# Designing a minibinder against a TerB family tellurite resistance protein

The target is a TerB family tellurite resistance protein from Gammaproteobacteria.

Target sequence: MLDRIRAFFVAAEADPSDDPAALHLAAAALLIEVAKADHCLDQIEIERLRDALARDWGLSGHDLADLVAAARNVSDSSVSLHEHIDLINRRFSQQRKTDLVRSLWEVACADQQIHHYEEALIRRLADLLYVSHTDFIRTKHQVLDAPRNP

Starting binder sequence: SALERLRRRMRSYLRAYREGTLMQEAGPMYSLAMALKRFVRRAEDVPLSGEERELVERLRALADSMISVLSENYSDPAARREVAEATRELA

Predicted starting complex, target first:
Amino acid sequence: MLDRIRAFFVAAEADPSDDPAALHLAAAALLIEVAKADHCLDQIEIERLRDALARDWGLSGHDLADLVAAARNVSDSSVSLHEHIDLINRRFSQQRKTDLVRSLWEVACADQQIHHYEEALIRRLADLLYVSHTDFIRTKHQVLDAPRNP
Amino acid sequence: SALERLRRRMRSYLRAYREGTLMQEAGPMYSLAMALKRFVRRAEDVPLSGEERELVERLRALADSMISVLSENYSDPAARREVAEATRELA
């Protein structure tokens, strides 16, 4: 089947050789889990999650909407985050993991409060991602102290 | 090449479907759907024969079906099987 279109697209080298799509899905699934920690994924948490994904991965429009919808449904269908965490640990740099923890805090702070369940979950995820306690605390303060007076 | 990368993603997805957990299947399925969407978008800028246009529309339909399954029906084995069969036909 694809052989019929080979000659057509041979000259048009368009796609990157490495596609991080599975990593985007894994990261989005972790963000969804933090947003759902106290049972409801409300609109402001979804908006914060979308903002983080757009900023961190350069996603927009329909691609961003597709990612969010897929992450929500796959998270509801799965009982374990271990495979997402394993993929992230294999493929993310330490800086990317720290940025992800910051994004988890951004989602948790969507209503300007951090609920107990969300903080506990982010601490556990940071530990599983090998993000240091220092970075866990620093990223929390980066988010809580951002655009506010001390 | 773009075609070789697409074939690699098809093989990766079909392997994950046959041998993996639901979570192991989701990443390759999403990766293939995104690769298909990009391929189809670039085809919009190129004059195509009727046969080529028909094939591109089948790739578009597959990508849309994969996103629909991921977004709405991922727990349904029949939905996942239908997408895997469609992938196998195009490979």
């Amino acid at each position: 089947m694809l052989d019929r279109i080979r000659a057509f697209f041979v000259a048009a080298e368009a796609d990157p050789s490495d596609d991080p799509a599975a990593l985007h899905l894994a990261a989005a699934a972790l963000l969804i889990e933090v947003a759902k920690a106290d049972h409801c994924l409300d609109q402001i948490e979804i908006e914060r999650l979308r903002d983080a994904l757009a900023r961190d991965w350069g996603l927009s429009g329909h691609d961003l909407a597709d990612l969010v919808a897929a992450a929500r449904n796959v998270s509801d269908s799965s009982v374990s985050l271990h495979e997402h965490i394993d993929l992230i640990n294999r493929r993310f740099s330490q800086q990317r993991k720290t940025d992800l923890v910051r994004s988890l805090w951004e989602v948790a702070c969507a209503d300007q409060q951090i609920h107990h369940y969300e903080e506990a979950l982010i601490r556990r995820l940071a530990d599983l991602l090998y993000v240091s306690h220092t970075d866990f605390i620093r990223t929390k303060h980066q988010v809580l102290d951002a655009p506010r007076n001390p | 090449s773009a075609l070789e990368r697409l074939r690699r993603r098809m093989r990766s997805y079909l392997r994950a479907y046959r041998e993996g957990t639901l979570m192991q299947e989701a990443g390759p399925m999403y990766s293939l759907a995104m690769a298909l969407k990009r391929f189809v978008r670039r085809a919009e800028d190129v004059p195509l024969s009727g046969e080529e246009r028909e094939l591109v529309e089948r790739l578009r339909a597959l990508a849309d079906s994969m996103i629909s399954v991921l977004s709405e029906n991922y727990s349904d084995p029949a939905a996942r099987r239908e997408v895997a069969e469609a992938t196998r036909e195009l490979a």

The structures and the binding outcomes below were all computed with a structure prediction model, not measured, and real binding may differ.

## Trial 1: R38E/L70I

R38, on the binder's second helix, formed salt bridges with the target's D15 and D19. L70, on the third helix, packed against the target's A70, while its backbone hydrogen-bonded to N73. The substitutions replaced the arginine with glutamate and the leucine with its branched isomer, isoleucine.

The R38E/L70I variant was predicted to associate far less readily than the working design, which stayed as it was. The model did not settle on a trustworthy placement for the variant, so its new contacts cannot be read. A likely contributor is charge: E38 would put a negative side chain where the target is already acidic. L70I was not tested separately.

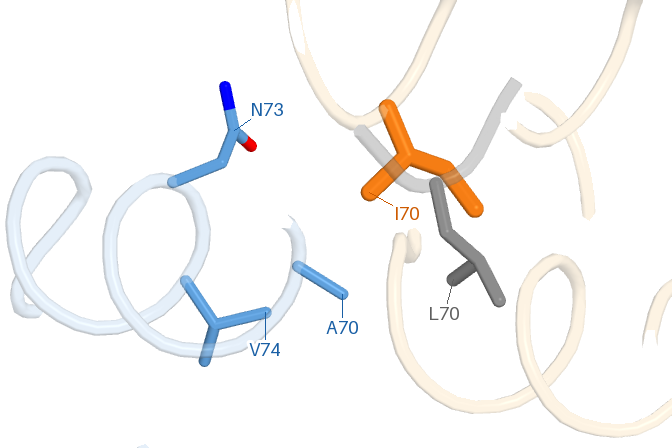
Close-up of L70I, with the old side chain in gray, the new one in orange and the target's A70, N73 and V74 in blue. In every panel, a dashed line is a polar contact in that particular model; a bond that most other predictions lack is treated as absent in the text.

## Trial 2: L3E/R41I

Binder L3, on the first helix, rested against the target's L2. Binder R41, on the second helix, made a salt bridge with the target's D63. L3E exchanged a greasy side chain for an acidic one, and R41I did roughly the reverse, swapping a positive charge for a hydrocarbon.

L3E/R41I was predicted to be highly unfavorable for binding, and neither substitution was kept. Again there was no reliable bound arrangement to inspect. Each change removes the chemistry that suited its neighbor, since glutamate is a poor partner for a leucine and isoleucine cannot pair with an aspartate. The trial cannot say which mattered more.

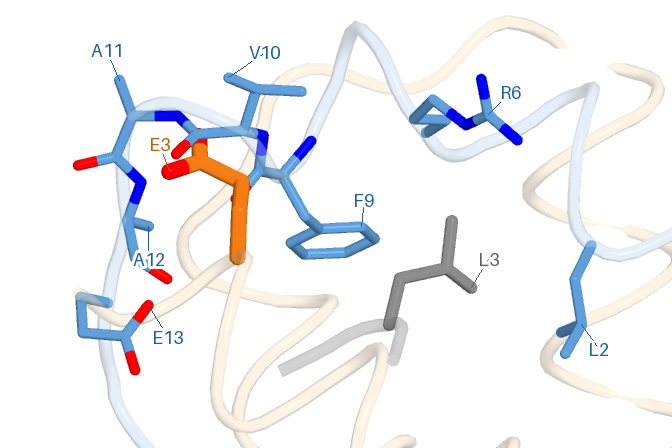
Close-up of L3E, with the variant laid onto the earlier design's pose and the target's L2, R6, F9, V10, A11, A12 and E13 drawn.

## Trial 3: F39L/V46L

F39, on the binder's second helix, packed against the target's I5 and F9. V46, in the loop that follows, sat against F8. Both became leucine, which shrinks the first side chain and enlarges the second.

The model's verdict was that F39L/V46L weakens the interface with the target, so the working design did not change. L39 now touched F8 and F9 instead of I5 and F9, and L46 kept its contact with F8. Elsewhere, binder R9 lost its salt bridge and packing with D19, and L70 came away from A70. One plausible reason is that leucine lacks the flat aromatic ring that F39 offered to a phenylalanine-rich surface.

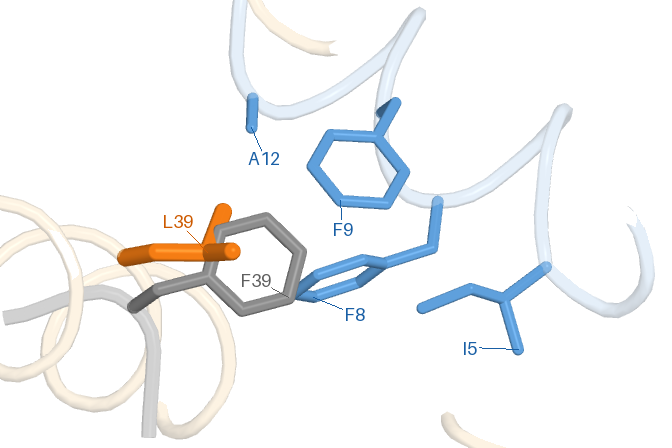
Close-up of F39L, with the target's I5, F8, F9 and A12 drawn.

## Trial 4: P47M/L70N/S71V

P47, a binder loop residue, had no lasting contact with the target. L70 packed on A70 and bonded through its backbone to N73, and its neighbor S71 packed on A69. The substitutions put methionine, asparagine and valine at these positions.

Probably, P47M/L70N/S71V leaves the binder binding the target much less tightly. None of the three was carried forward, and the predicted placement was too uncertain to show what the new residues touch. Asparagine is polar, so it should be a weaker match than leucine for the methyl group of A70. That is only a partial explanation, because three changes arrived together.

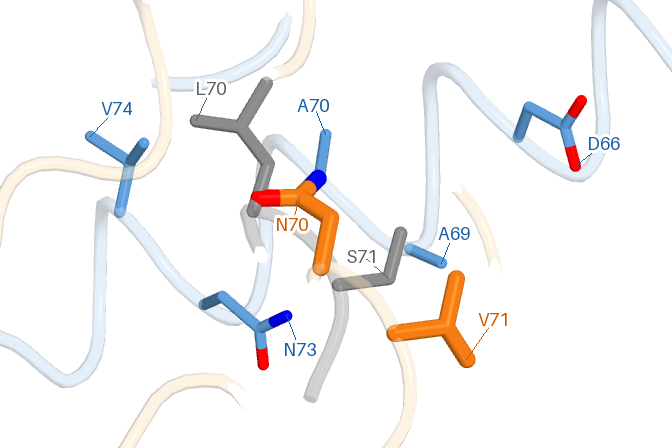
Close-up of L70N and S71V, with the target's D66, A69, A70, N73 and V74 drawn.

## Trial 5: S1D/S31Y

S1, at the binder's start, lightly brushed the target's E13. S31, on the second helix, made similarly slight contact with D19 and A21. S1D added a negative charge, and S31Y added a large aromatic ring.

The S1D/S31Y variant was expected to associate much less readily than the working design, which was retained. With no dependable pose, the contacts offer no direct account. Size is one suspect: tyrosine is far bulkier than serine, and position 31 lies close to the target.

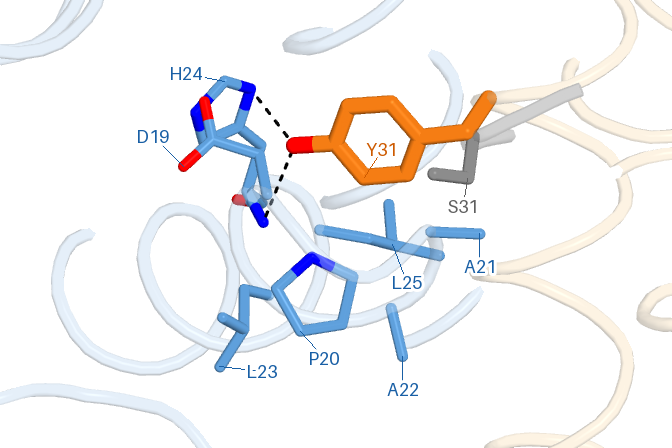
Close-up of S31Y, with the target's D19, P20, A21, A22, L23, H24 and L25 drawn.

## Trial 6: M23Q/Y74F

M23, near the start of the binder's second helix, packed on the target's V74, E83 and H84. Y74, in the loop after the third helix, packed on V74. M23Q brought in a polar side chain, while Y74F only removed a hydroxyl group.

M23Q/Y74F was predicted to be favorable for binding, and both substitutions entered the working design. Q23 kept its packing on E83 but not on V74 or H84, and F74 stayed on V74. Binder R42 gained a salt bridge with D15, while T21 lost its hydrogen bond to E83. The new residues may simply match their neighbors better, with polar glutamine beside a charged glutamate and phenylalanine beside a valine. The trial does not separate their effects.

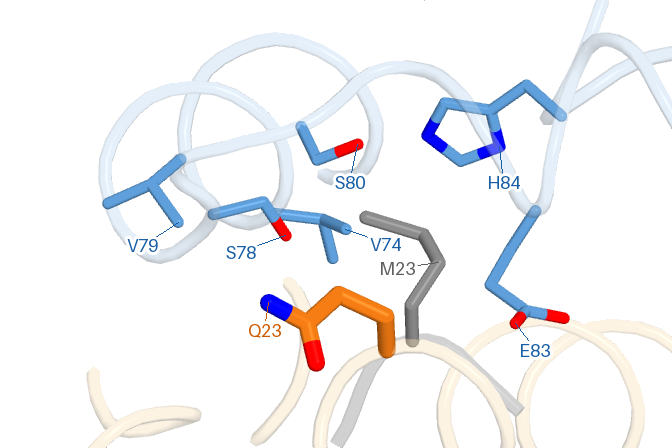
Close-up of M23Q, with the target's V74, S78, V79, S80, E83 and H84 drawn.

## Trial 7: E51Q/L70T

E51, on the binder's third helix, had no steady partner on the target. L70 still packed on A70 and held N73 through its backbone. E51Q removed a negative charge, and L70T put a smaller, more polar side chain at position 70.

According to the model, E51Q/L70T greatly weakens the interface with the target, and the working design stood. No new contacts could be assigned with confidence. Threonine's smaller hydrophobic surface may be part of the reason, though E51Q changed at the same time.

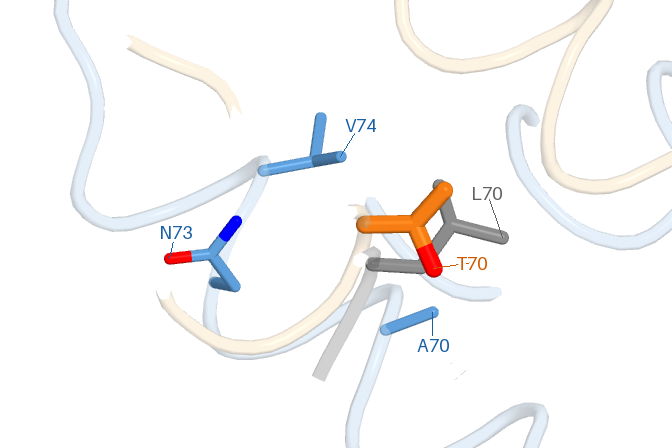
Close-up of L70T, with the target's A70, N73 and V74 drawn.

## Trial 8: E51K/L70T

The same two positions were changed again, with the same starting contacts. L70T returned, this time beside E51K, which reverses the charge at position 51 instead of neutralizing it.

Probably, E51K/L70T leaves the binder binding the target far less tightly, so neither change was adopted. The pose was once more too uncertain to interpret. Because L70T is common to this trial and the previous one, it is a reasonable suspect, but neither trial tested it alone.

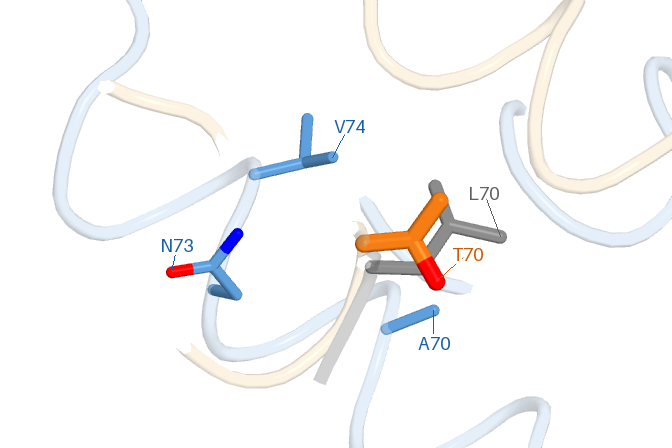
Close-up of L70T in the variant that also carries E51K, with the target's A70, N73 and V74 drawn.

## Trial 9: E52R/E72M

E52, on the binder's third helix, packed on the target's I5. E72, near the end of that helix, made only glancing contact with N73. Arginine and methionine took their places, so both negative charges were lost.

The E52R/E72M variant was predicted to associate about as readily as the working design, which was left unchanged. R52 packed on F9 instead of I5, and M72 touched N73 as lightly as before. The binder's A2 and L3 gained backbone hydrogen bonds with the target's A7 and F8, and A2 also packed on F8. Against that, R42 lost its salt bridge with D15 and V46 lost F8. These gains and losses may roughly cancel.

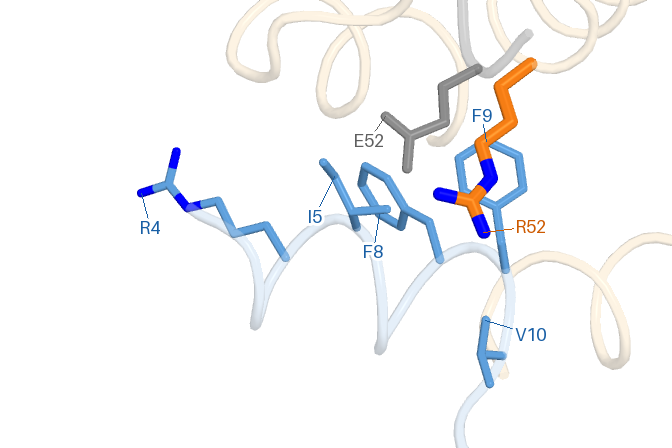
Close-up of E52R, with the target's R4, I5, F8, F9 and V10 drawn.

## Trial 10: R42L/L55H

In the working design, R42 on the binder's second helix packed on the target's D15 and formed a salt bridge with it. L55, on the third helix, had no steady contact. R42L removed a positive charge, and L55H replaced a hydrophobic side chain with a more polar one.

R42L/L55H was predicted to be strongly unfavorable for binding, and the working design was kept. L42 turned to F8, and H55 found no partner. The whole binder also shifted: Y13 reached P16 and S31 packed on D19, but R9 lost its salt bridge with D19, and Q23 and Q24 left E83. Leucine cannot replace arginine's attraction to an aspartate, which may have contributed, although the shift blurs cause and effect.

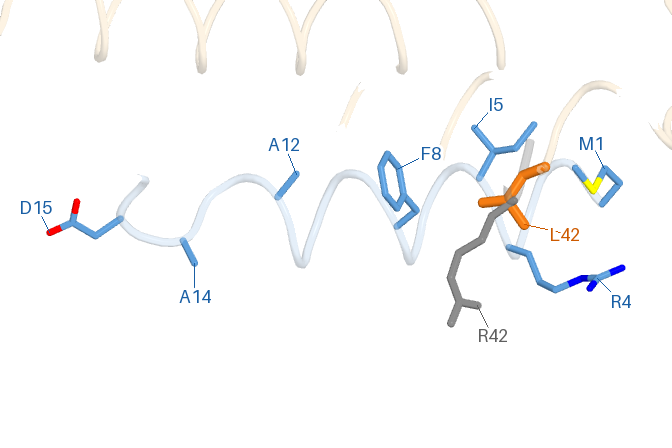
Close-up of R42L, with the target's M1, R4, I5, F8, A12, A14 and D15 drawn.

## Trial 11: A26F/A33Y

A26, on the binder's second helix, packed on the target's V74. A33, further along, had no steady contact. Both alanines were replaced by large aromatic residues.

The model indicated that A26F/A33Y weakens the interface with the target, so neither was carried forward. Yet F26 reached L25, A70 and V74, and Y33 both packed on D66 and hydrogen-bonded to it. S1 also gained V10, and M34 gained D63. The losses were R42's salt bridge with D15 and F74's packing on V74. Crowding by the larger side chains is a possible cause, but the contacts alone do not explain the result.

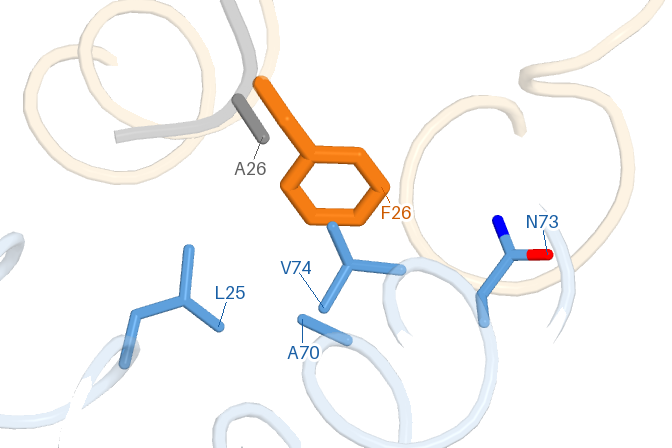
Close-up of A26F, with the target's L25, A70, N73 and V74 drawn.

## Trial 12: S31R/E72R

S31 now hydrogen-bonded to the target's D19, and E72 touched N73 only lightly. Both became arginine, a long and positively charged residue.

Probably, S31R/E72R leaves the binder binding the target much less tightly, and the working design was not altered. The model gave no trustworthy view of the new contacts. Charge offers no obvious explanation at position 31, since arginine should suit an aspartate. Bulk might, as it could for S31Y, but E72R is not ruled out.

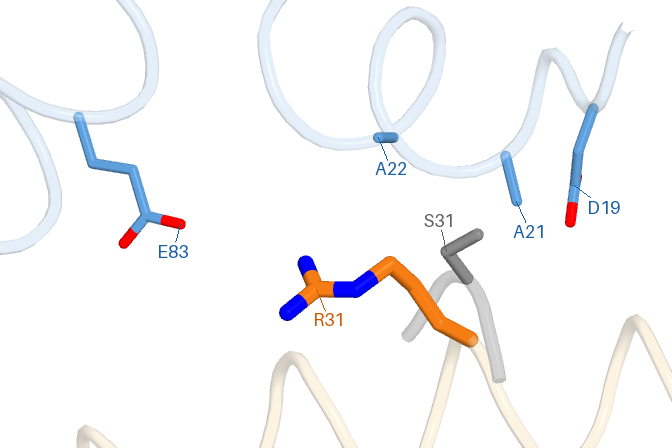
Close-up of S31R, with the target's D19, A21, A22 and E83 drawn.

## Trial 13: R5N/S71T/E72A

R5, on the binder's first helix, packed on the target's S17. On the third helix, S71 packed on A69 and E72 grazed N73. The substitutions shortened position 5 and removed its charge, added a methyl group at 71, and cut 72 back to alanine.

The R5N/S71T/E72A variant was predicted to associate more readily than the working design, and it became the new one. N5 had no steady contact, and A72 still only grazed N73, but T71 packed on both A69 and A70. The backbone of V69 gained a hydrogen bond to N73, while R42 lost its salt bridge with D15. Threonine's extra methyl group may suit the two alanines, though the trial does not isolate S71T.

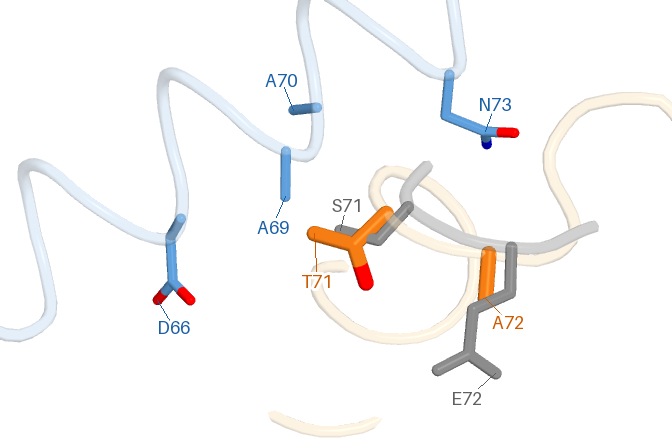
Close-up of S71T and E72A, with the target's D66, A69, A70 and N73 drawn.

## Trial 14: G27A/P28A

G27 and P28 are neighbors on the binder's second helix. G27 lightly touched the target's A22 and L25, and P28 had no steady contact. Both became alanine.

G27A/P28A was predicted to be favorable for binding, and both substitutions joined the working design. A27 packed on A22, while A28 remained without a partner. T21 regained its hydrogen bond to E83 and packed there too, and Q23 gained V79. In exchange, Q23 lost a hydrogen bond to S78 and Q24 lost its packing on E83. Alanine favors helices more than glycine or proline does, so a steadier second helix is a plausible reason.

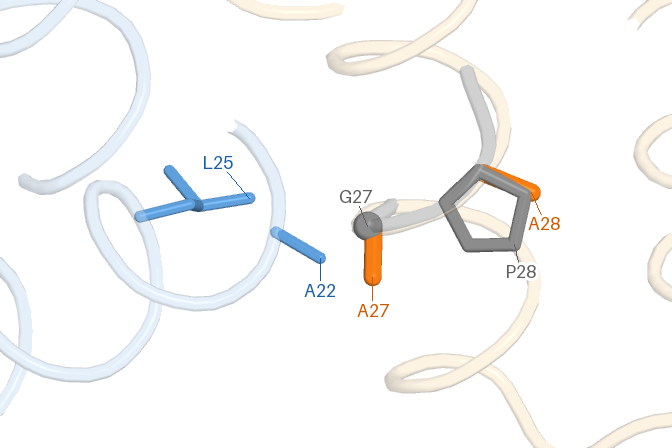
Close-up of G27A and P28A, with the target's A22 and L25 drawn.

## Trial 15: P47L/F74L

P47, in a binder loop, lightly touched the target's I5. F74 packed on V74, S77 and V79. Both became leucine.

The model suggested that P47L/F74L weakens the interface with the target, so the working design was unchanged. L47 had no steady contact, and L74 covered N73 and V74 but not S77 or V79. R7 gained L2, and the backbone of T71 bonded to N73, while Q23, A26 and A27 lost their packing on V79, V74 and A22. Leucine is smaller than phenylalanine and has no ring, which may explain the reduced coverage.

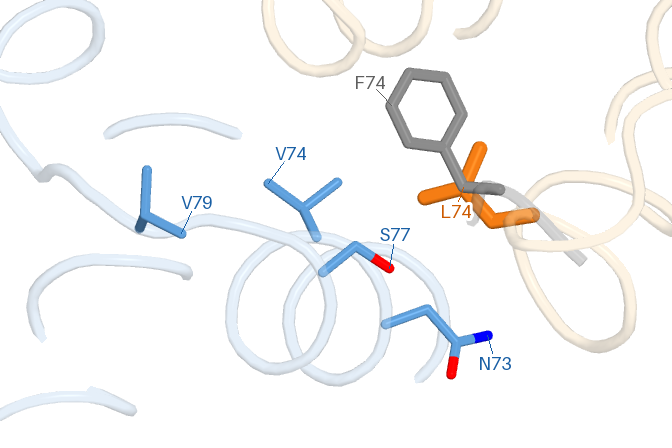
Close-up of F74L, with the target's N73, V74, S77 and V79 drawn.

## Trial 16: A27V/F74E

A27 packed on the target's A22, and F74 on V74, S77 and V79. A27V enlarged a small side chain, and F74E replaced an aromatic ring with a negative charge.

Probably, A27V/F74E leaves the binder binding the target far less tightly, and neither change was kept. V27 held A22 and added L25, but E74 had no steady contact. L3 gained packing on R6, and Q23 and Q24 gained hydrogen bonds to S78 and E83. T21 lost its contacts with E83, and Q23 left V79. A charged glutamate is a poor substitute for phenylalanine beside valines, which probably contributed.

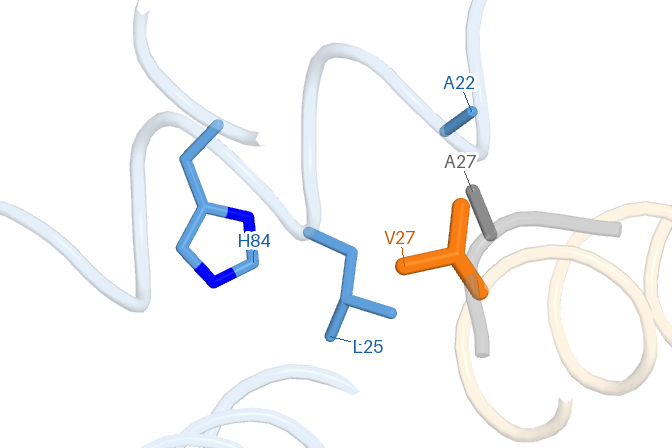
Close-up of A27V, with the target's A22, L25 and H84 drawn.

## Trial 17: N5R/A26F

N5 lightly touched the target's E13, and A26 packed on V74. N5R restored the starting residue at position 5, and A26F again placed a large ring on the second helix.

The N5R/A26F variant was predicted to associate much less readily than the working design, which was kept. R5 touched E13 no more firmly than N5 had. F26 packed on L25, A70 and V74, and Y30 gained A70. However, T21 no longer packed on E83, A27 lost A22, and V69 lost its backbone bond to N73. The bulky ring may gain its own contacts at its neighbors' expense.

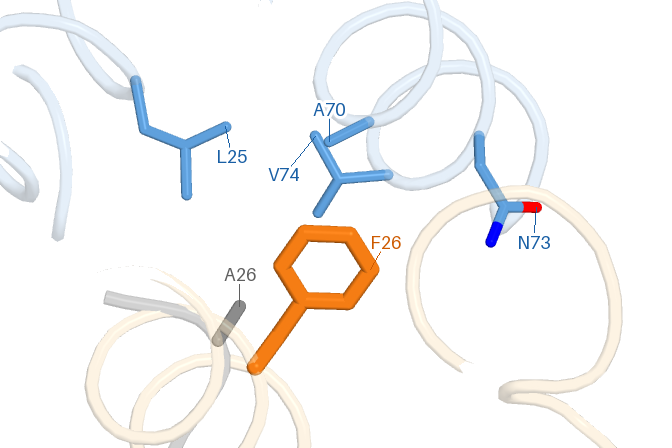
Close-up of A26F in the variant that also carries N5R, with the target's L25, A70, N73 and V74 drawn.

## Trial 18: N5H/I67Y/L70Q

N5 lightly touched the target's E13. On the third helix, I67 packed on D66, and the backbone of L70 bonded to N73. Histidine, tyrosine and glutamine replaced them.

N5H/I67Y/L70Q was predicted to be highly unfavorable for binding, and the working design stayed in place. H5 brushed A14, Y67 packed on D66 and hydrogen-bonded to it, and Q70 kept the backbone bond to N73. A2 gained a backbone hydrogen bond with F9, and Y30 gained A70. Q23 lost its hydrogen bond to H84, A26 lost V74, and M34 lost A21. These contacts do not clearly explain so large a drop.

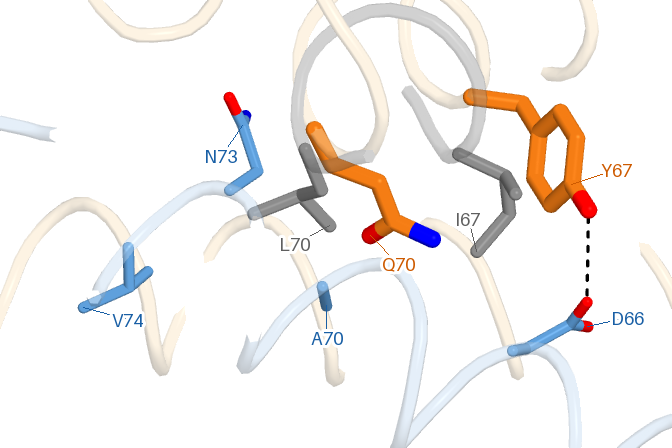
Close-up of L70Q and I67Y, with the target's D66, A70, N73 and V74 drawn.

## The final design

The best design overall was the one from trial 14, carrying R5N, M23Q, G27A, P28A, S71T, E72A and Y74F. It was predicted to bind far better than the starting design.

Final binder sequence: SALENLRRRMRSYLRAYREGTLQQEAAAMYSLAMALKRFVRRAEDVPLSGEERELVERLRALADSMISVLTANFSDPAARREVAEATRELA

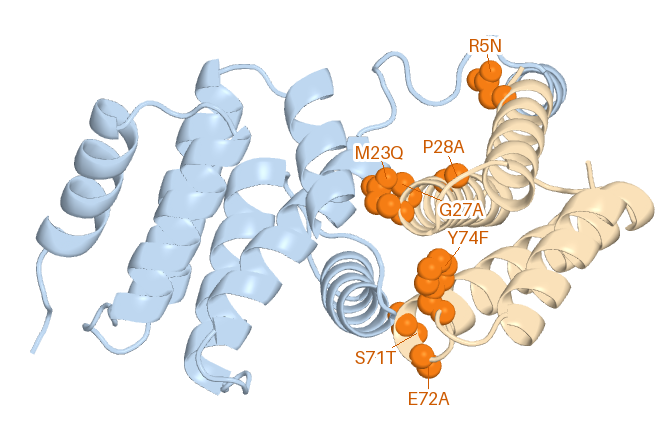
The whole final complex, with the target in pale blue, the binder in pale orange and the side chains that differ from the start as orange spheres.

## What this target wants from a binder

The predictions favor a binder whose second helix carries much of the interface. Positive side chains suit the target's acidic residues: in the final model R9 pairs with D19, K37 with D63 and D66, and R41 with D63. Substitutions that removed positive charge at 38, 41 and 42 all came in trials with large predicted losses, though each had a partner. The R42 salt bridge itself seems dispensable, since it disappeared in a trial that improved.

Hydrophobic side chains at 39, 43 and 46 suit F8, with an aromatic residue apparently preferred at 39. Position 74 also appears to want an aromatic ring against V74, S77 and V79. Phenylalanine arrived in an improvement, whereas leucine and glutamate came with losses.

Where the second helix lies close to the target, small residues look safest. Alanine suits 26 and 27, and serine suits 31. Larger replacements there all came in losing trials, even when they touched more of the target, so extra contacts are not a reliable guide. Glutamine at 23 is compatible with the polar surface around E83 and H84.

On the third helix, leucine at 70 is best left alone: isoleucine, asparagine, threonine and glutamine all accompanied large predicted losses, though never by themselves. Threonine at 71 fits A69 and A70. Position 72 touches the target only lightly and accepted methionine or alanine, but arginine there came in a losing pair.